# Design review: a minibinder against a PemK/MazF family toxin

The target was a PemK/MazF family toxin from a type II toxin-antitoxin system of Bacillota. Its site combined a hydrophobic patch, loops rich in lysine and arginine, and an N-terminal helix.

Target sequence: MNSKNSSTRAKLDQDRRQAKHADFFFADFIVSSQMTRKSPVFIIGDSDEQDVVVCKCTSHPARNEYDIKVELKKTTSVRTNKIYTISRDQLLFKIPQTANQEEYKKIMEMLAKALHM

The binder was a 73-residue protein with three helices.

Starting design: NEESEEEEEEEEKEELEDFKDYLEDFIEFLKKEFKEEGNENAKVVATLLVIVKNFPLSQKELDFTLKEVMSLV

The binder's long, acidic first helix laid aromatic side chains against target Phe26 and Phe93, and carboxylates against target Arg37, Lys56, Arg63 and Lys74. All structures and binding outcomes here were computed, not measured. Each variant was built on the running best, initially the starting design, and compared with it.

## Helix 1 and the hydrophobic patch

The first variant combined E11I, D18Y and F26I. Binder Glu11 had formed a salt bridge with target Arg63, Asp18 had engaged target Phe26, Ser59 and Lys74, and the binder's own Phe26 had rested on target Leu12 and Phe93. The set was expected to weaken binding greatly. In a shifted pose, Tyr18 hydrogen-bonded to target Thr76, but the salt bridges at binder positions 11 and 18 were gone and Ile26 fell short of target Leu12. Any of these losses could have contributed.

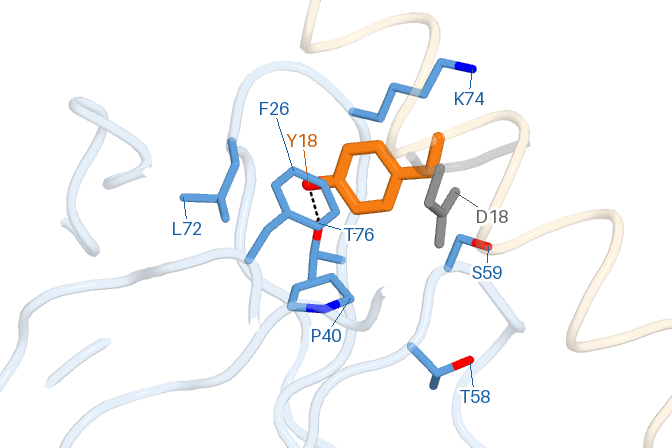
D18Y near target Phe26, Ser59, Lys74 and Thr76, with the old side chain gray, the new one orange and target residues blue. The close-ups each come from a single predicted structure, whose polar contacts are dashed; only those that persist from model to model count as bonds in the text.

F19M replaced a binder ring that lay against target Phe26 and Lys38. The model treated it as an affinity-reducing change. Methionine kept both partners, but the binder moved and its Glu11 lost target Arg63. A flexible chain probably located the helix less firmly than a flat ring.

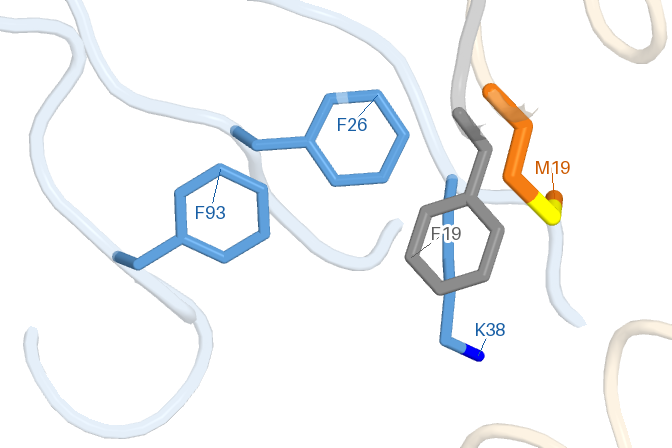
F19M beside target Phe26, Lys38 and Phe93.

Next came E15D, F19V and F34D. Besides the packing at Phe19, these involved binder Glu15, paired with target Arg37 and Lys56, and Phe34, resting on target Lys4. Predicted binding deteriorated sharply versus the running best. The pose changed: Asp15 only grazed its partners, Val19 kept just target Phe26, and Asp34 had no lasting contact. The shorter side chains apparently lacked the necessary reach.

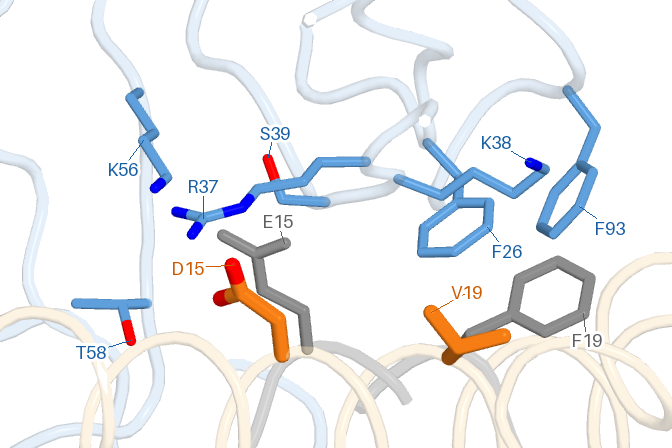
E15D and F19V with target Phe26, Arg37, Lys38 and Lys56.

Y22D was paired with E36D. Binder Tyr22 had nestled among target Phe26, Lys73, Lys74, Phe93 and Ile95, while Glu36 had bridged to target Lys4. The pair was expected to weaken binding severely. No reliable pose emerged, so new contacts could not be read, but a charge in the tyrosine's largely hydrophobic pocket was a plausible cause.

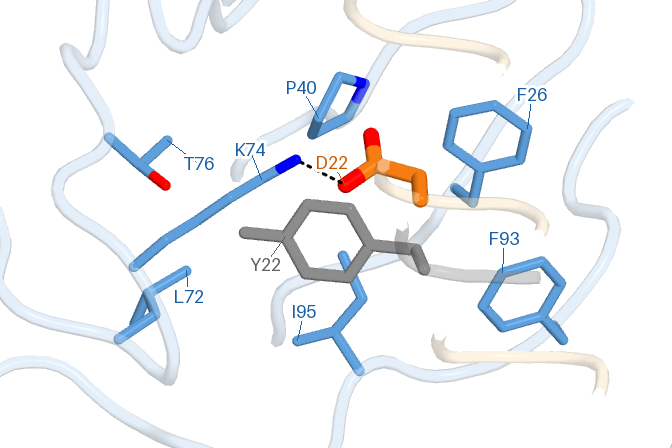
Y22D among target Phe26, Pro40, Lys74, Phe93 and Ile95.

Y22A removed the same ring, alongside L49M and N54I in helix 2. Binder Leu49 had brushed target Asn5, and Asn54 had hydrogen-bonded to target Arg9 and touched Leu12. Modelled affinity was greatly reduced. Ala22 reached only target Phe26, Ile54 lost the hydrogen bond, and Met49 stayed peripheral. Both replacements of Tyr22 suggested that the pocket needed filling, although neither was tested alone.

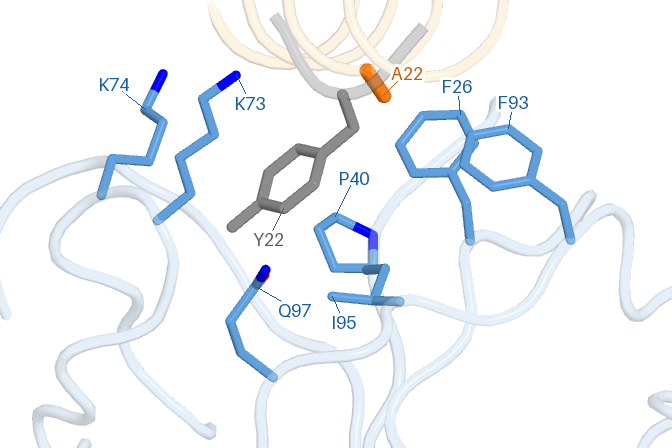
Y22A with target Phe26, Lys73, Lys74, Phe93 and Ile95.

F19W enlarged the binder ring facing target Phe26 and Lys38, while E37V changed a residue lying on target Met1. Computed binding fell below the running best. Both new residues kept those partners, but binder Glu12 lost its bridge to target Arg37 and Tyr22 left target Lys74. The bulkier indole may have disturbed its neighbours, though the valine could also have mattered.

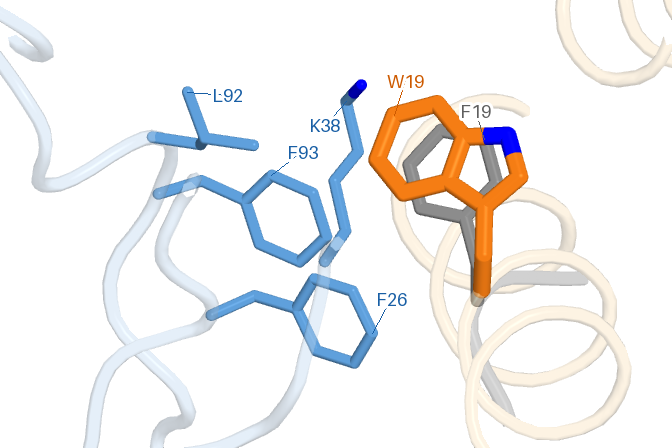
F19W beside target Phe26, Lys38, Leu92 and Phe93.

## The basic rim and the edges of the patch

E11P, E14N and F26R altered binder residues that had met, respectively, target Arg63, target His60, and target Leu12 and Phe93. They were expected to weaken binding by a wide margin, and the binder could not be placed with confidence. Proline may have disrupted helix 1, and arginine probably suited the hydrophobic surface poorly.

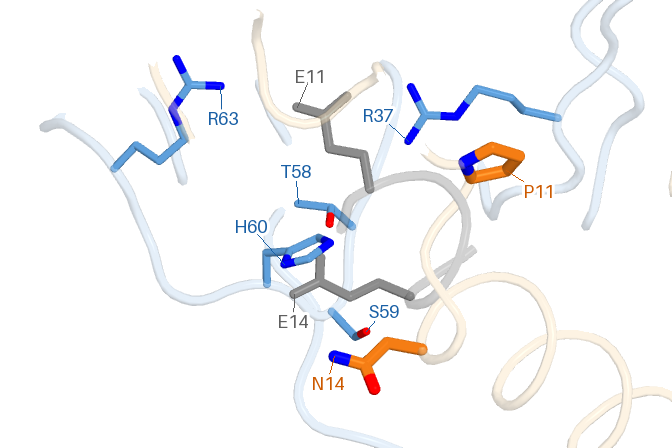
E14N and E11P near target Arg37, Ser59, His60 and Arg63.

E36M and N54W replaced the binder's salt bridge partner for target Lys4 and its hydrogen bond partner for target Arg9. Together they were a predicted affinity-reducing change. Trp54 spread across target Arg9, Leu12, Asp13 and Arg16 and bonded to the Leu92 backbone, while Met36 held nothing steadily. The added surface seemingly did not repay the lost bridge and the packing lost at binder Asp18, Tyr22 and Val50.

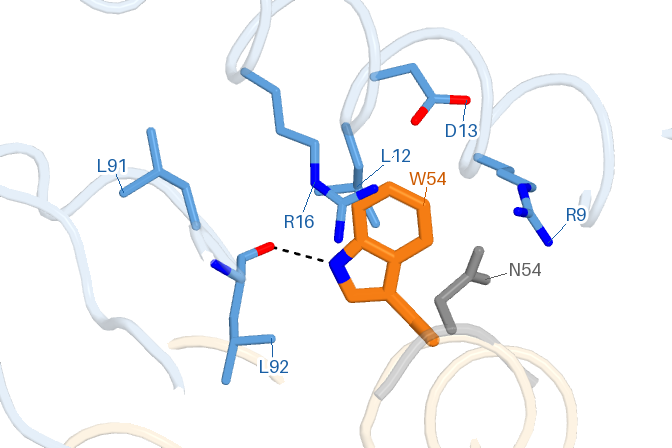
N54W with target Arg9, Leu12, Asp13, Arg16 and Leu92.

F19R, made alone, put a charge where the binder ring had met target Phe26 and Lys38. Predicted binding dropped far below the running best, with no trustworthy pose. A cation beside a lysine, on a hydrophobic patch, was likely much harder to accommodate than methionine or tryptophan.

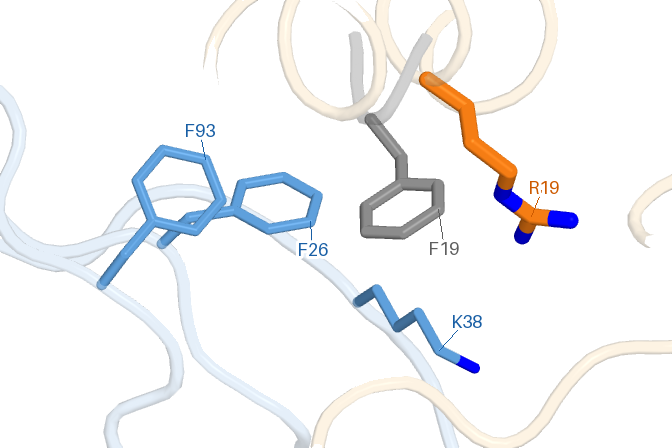
F19R beside target Phe26, Lys38 and Phe93.

D18K reversed the charge of the binder residue that had bridged to target Lys74, hydrogen-bonded to Ser59 and touched Phe26. It was expected to weaken binding. Lys18 merely leaned on target Ser59, and the displaced binder also lost bridges from Glu11 to target Arg63 and from Glu15 to target Arg37. Repulsion from the basic rim was the likely reason.

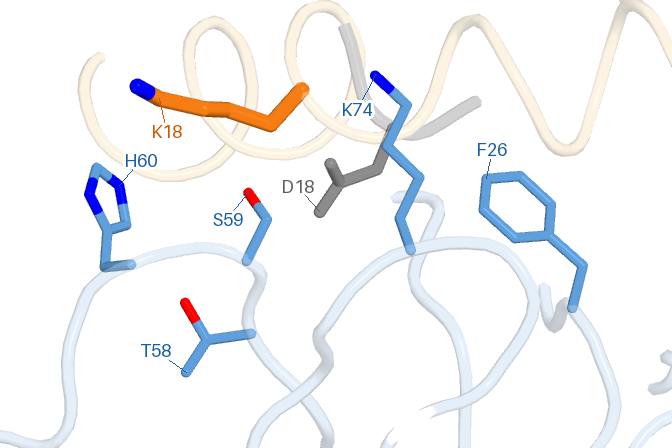
D18K near target Phe26, Ser59, His60 and Lys74.

## The binder's loop and flanking helices

P56K changed a binder loop residue whose backbone had hydrogen-bonded to target Lys38. It was modelled as an affinity-enhancing change and became the running best. The lysine kept that bond and added one to the backbone of target Gln34. Binder Tyr22 also gained target Pro40, although Glu8 and Glu12 lost their bridges to target Arg37. The new bond, or a more flexible loop, may have supplied the gain.

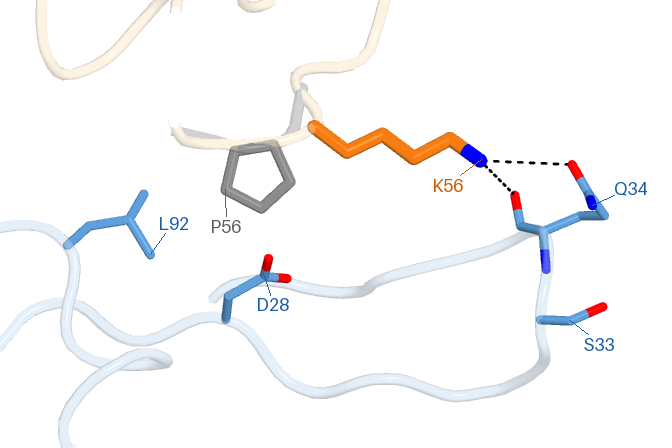
P56K with target Asp28, Ser33, Gln34 and Leu92.

K20E, D25A and V50D were added to that design. There, binder Lys20 had no stable partner, Asp25 touched target Lys73 and hydrogen-bonded to Gln97, and Val50 lay on target Leu12. Predicted binding improved over the running best, and all three were carried forward. Ala25 still touched target Lys73, while Glu20 and Asp50 made no persistent contact. The pose shifted, with binder Glu12 bridging to target Arg37 and Glu15 to target Lys56. A more negative binder may have suited this basic site, but no single substitution could be credited.

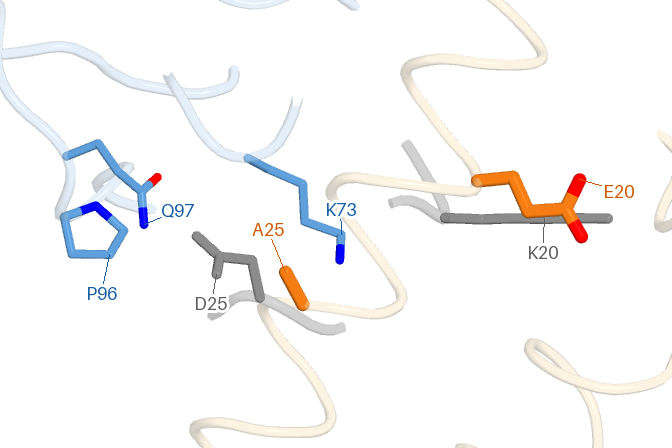
D25A and K20E with target Lys73, Pro96 and Gln97.

K53R exchanged a helix 2 residue that by then had no regular contact with the target. It was expected to leave binding about as it was, and was not kept. Arginine found no partner either, consistent with a conservative change outside the interface.

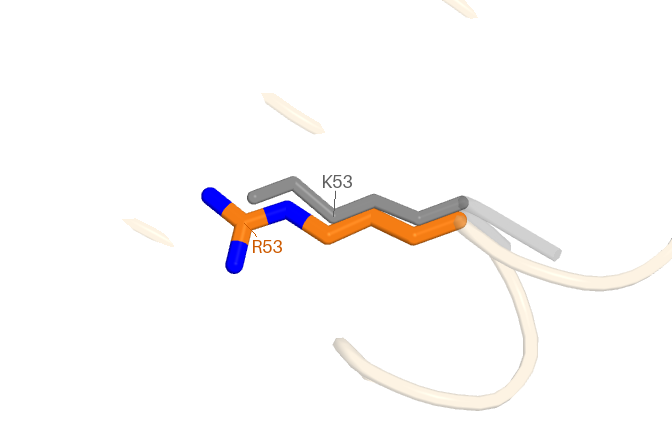
K53R, with no target residue near enough to draw.

E37Q, Q59M and D63L came together. Binder Glu37 had hydrogen-bonded to target Ser7 and Thr8; in helix 3, Gln59 had skimmed target Thr36 and Lys38, and Asp63 had bridged to that lysine. Computed affinity was strongly reduced. None of the new residues held a contact, and in the altered pose binder Phe34 and Val73 left target Thr8, while Leu66 left target Lys38. Losing polar anchors probably loosened the nearby packing.

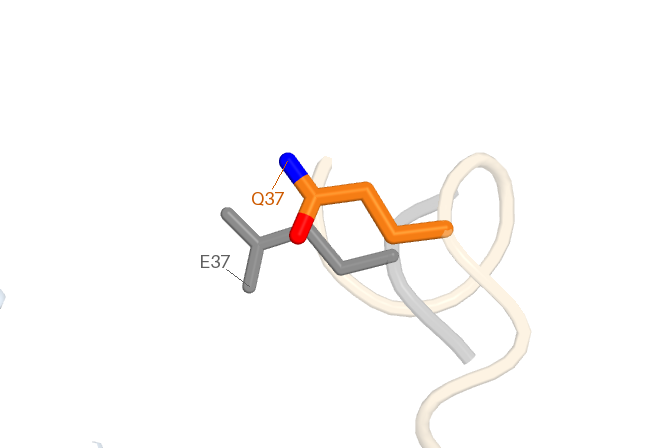
E37Q, with the old binder laid onto the new pose and no target residue near enough to draw.

N54D revisited binder Asn54, which no longer engaged the target steadily. Predicted binding held roughly level with the running best, so asparagine stayed. Asp54 was likewise unpartnered, which probably explained the tolerance. New contacts from binder Glu14 to target Arg63 and from Leu66 to target Leu92 brought no evident benefit.

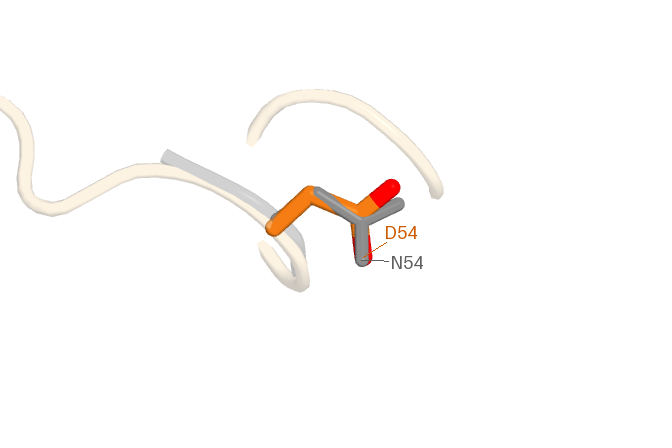
N54D, with no target residue within drawing range.

## Acidic contacts with target Lys38 and Arg63

D63E lengthened the binder carboxylate paired with target Lys38. It was expected to leave binding essentially unchanged, and was not adopted. Glutamate made the same salt bridge, suggesting that the flexible lysine accepted either length.

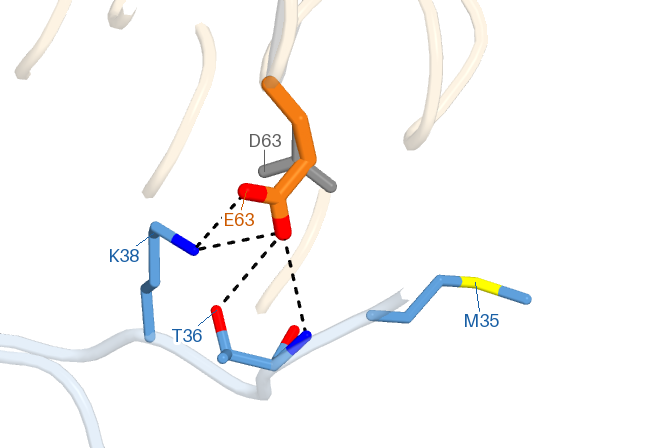
D63E near target Met35, Thr36 and Lys38.

E11D and D21V both lay in helix 1. Binder Glu11 had bridged to target Arg63 and Arg79, and Asp21 to target Lys74. The pair was a predicted affinity-enhancing change and was kept. Asp11 preserved both bridges, Val21 lay against target Lys73 and Lys74, and binder Glu10 newly engaged target His60 and Arg63. The shorter acid may have drawn that loop closer, while valine may have suited the lysines' aliphatic stems; their effects were not separated.

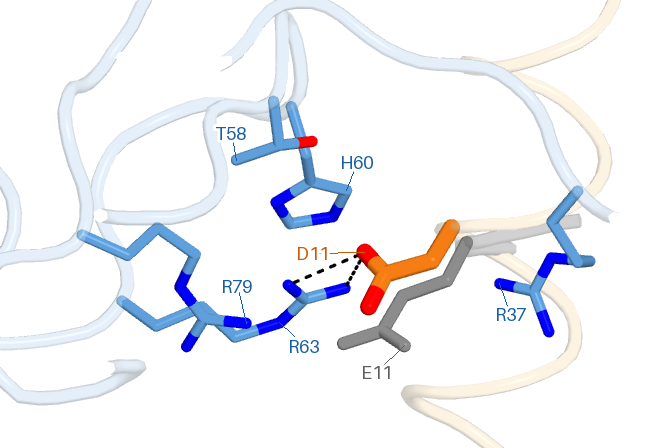
E11D with target Arg37, His60, Arg63 and Arg79.

## The whole interface

The best design carried E11D, K20E, D21V, D25A, V50D and P56K. It was predicted to bind far better than the starting design, with a confidently modelled interface.

Final design: NEESEEEEEEDEKEELEDFEVYLEAFIEFLKKEFKEEGNENAKVVATLLDIVKNFKLSQKELDFTLKEVMSLV

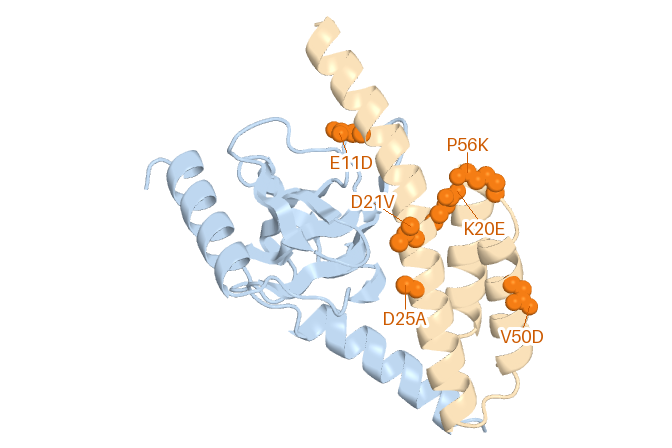
The final complex, with the target pale blue, the binder pale orange and side chains that differ from the start as orange spheres.

The predictions favored an aromatic centre on helix 1: binder Phe19 against target Phe26 and Lys38, Tyr22 among target Phe26, Pro40, Phe93 and Ile95, and binder Phe26 against target Leu12 and Phe93. The evidence was cleanest for Phe19, since the other two were only changed in combination.

Around that centre they favored acids: binder Asp11 facing target Arg63 and Arg79, Glu12 and Glu15 facing target Arg37, Asp18 facing target Lys74, and either acid at binder position 63 facing target Lys38. Binder Phe34, Glu37 and Val73 held the target's N-terminal helix at Thr8. Lysine at binder position 56 was the only predicted gain traced to a single substitution. Not every acid was needed, as small nonpolar residues at binder positions 21 and 25 appeared in improved variants.

The predictions argued against shrinking or charging the central aromatics and against a positive charge at binder position 18. From combined variants, they also disfavored proline within helix 1 and removing the acids at binder positions 37 and 63 together. Extra bulk brought no predicted gain in variants that gave up established salt bridges.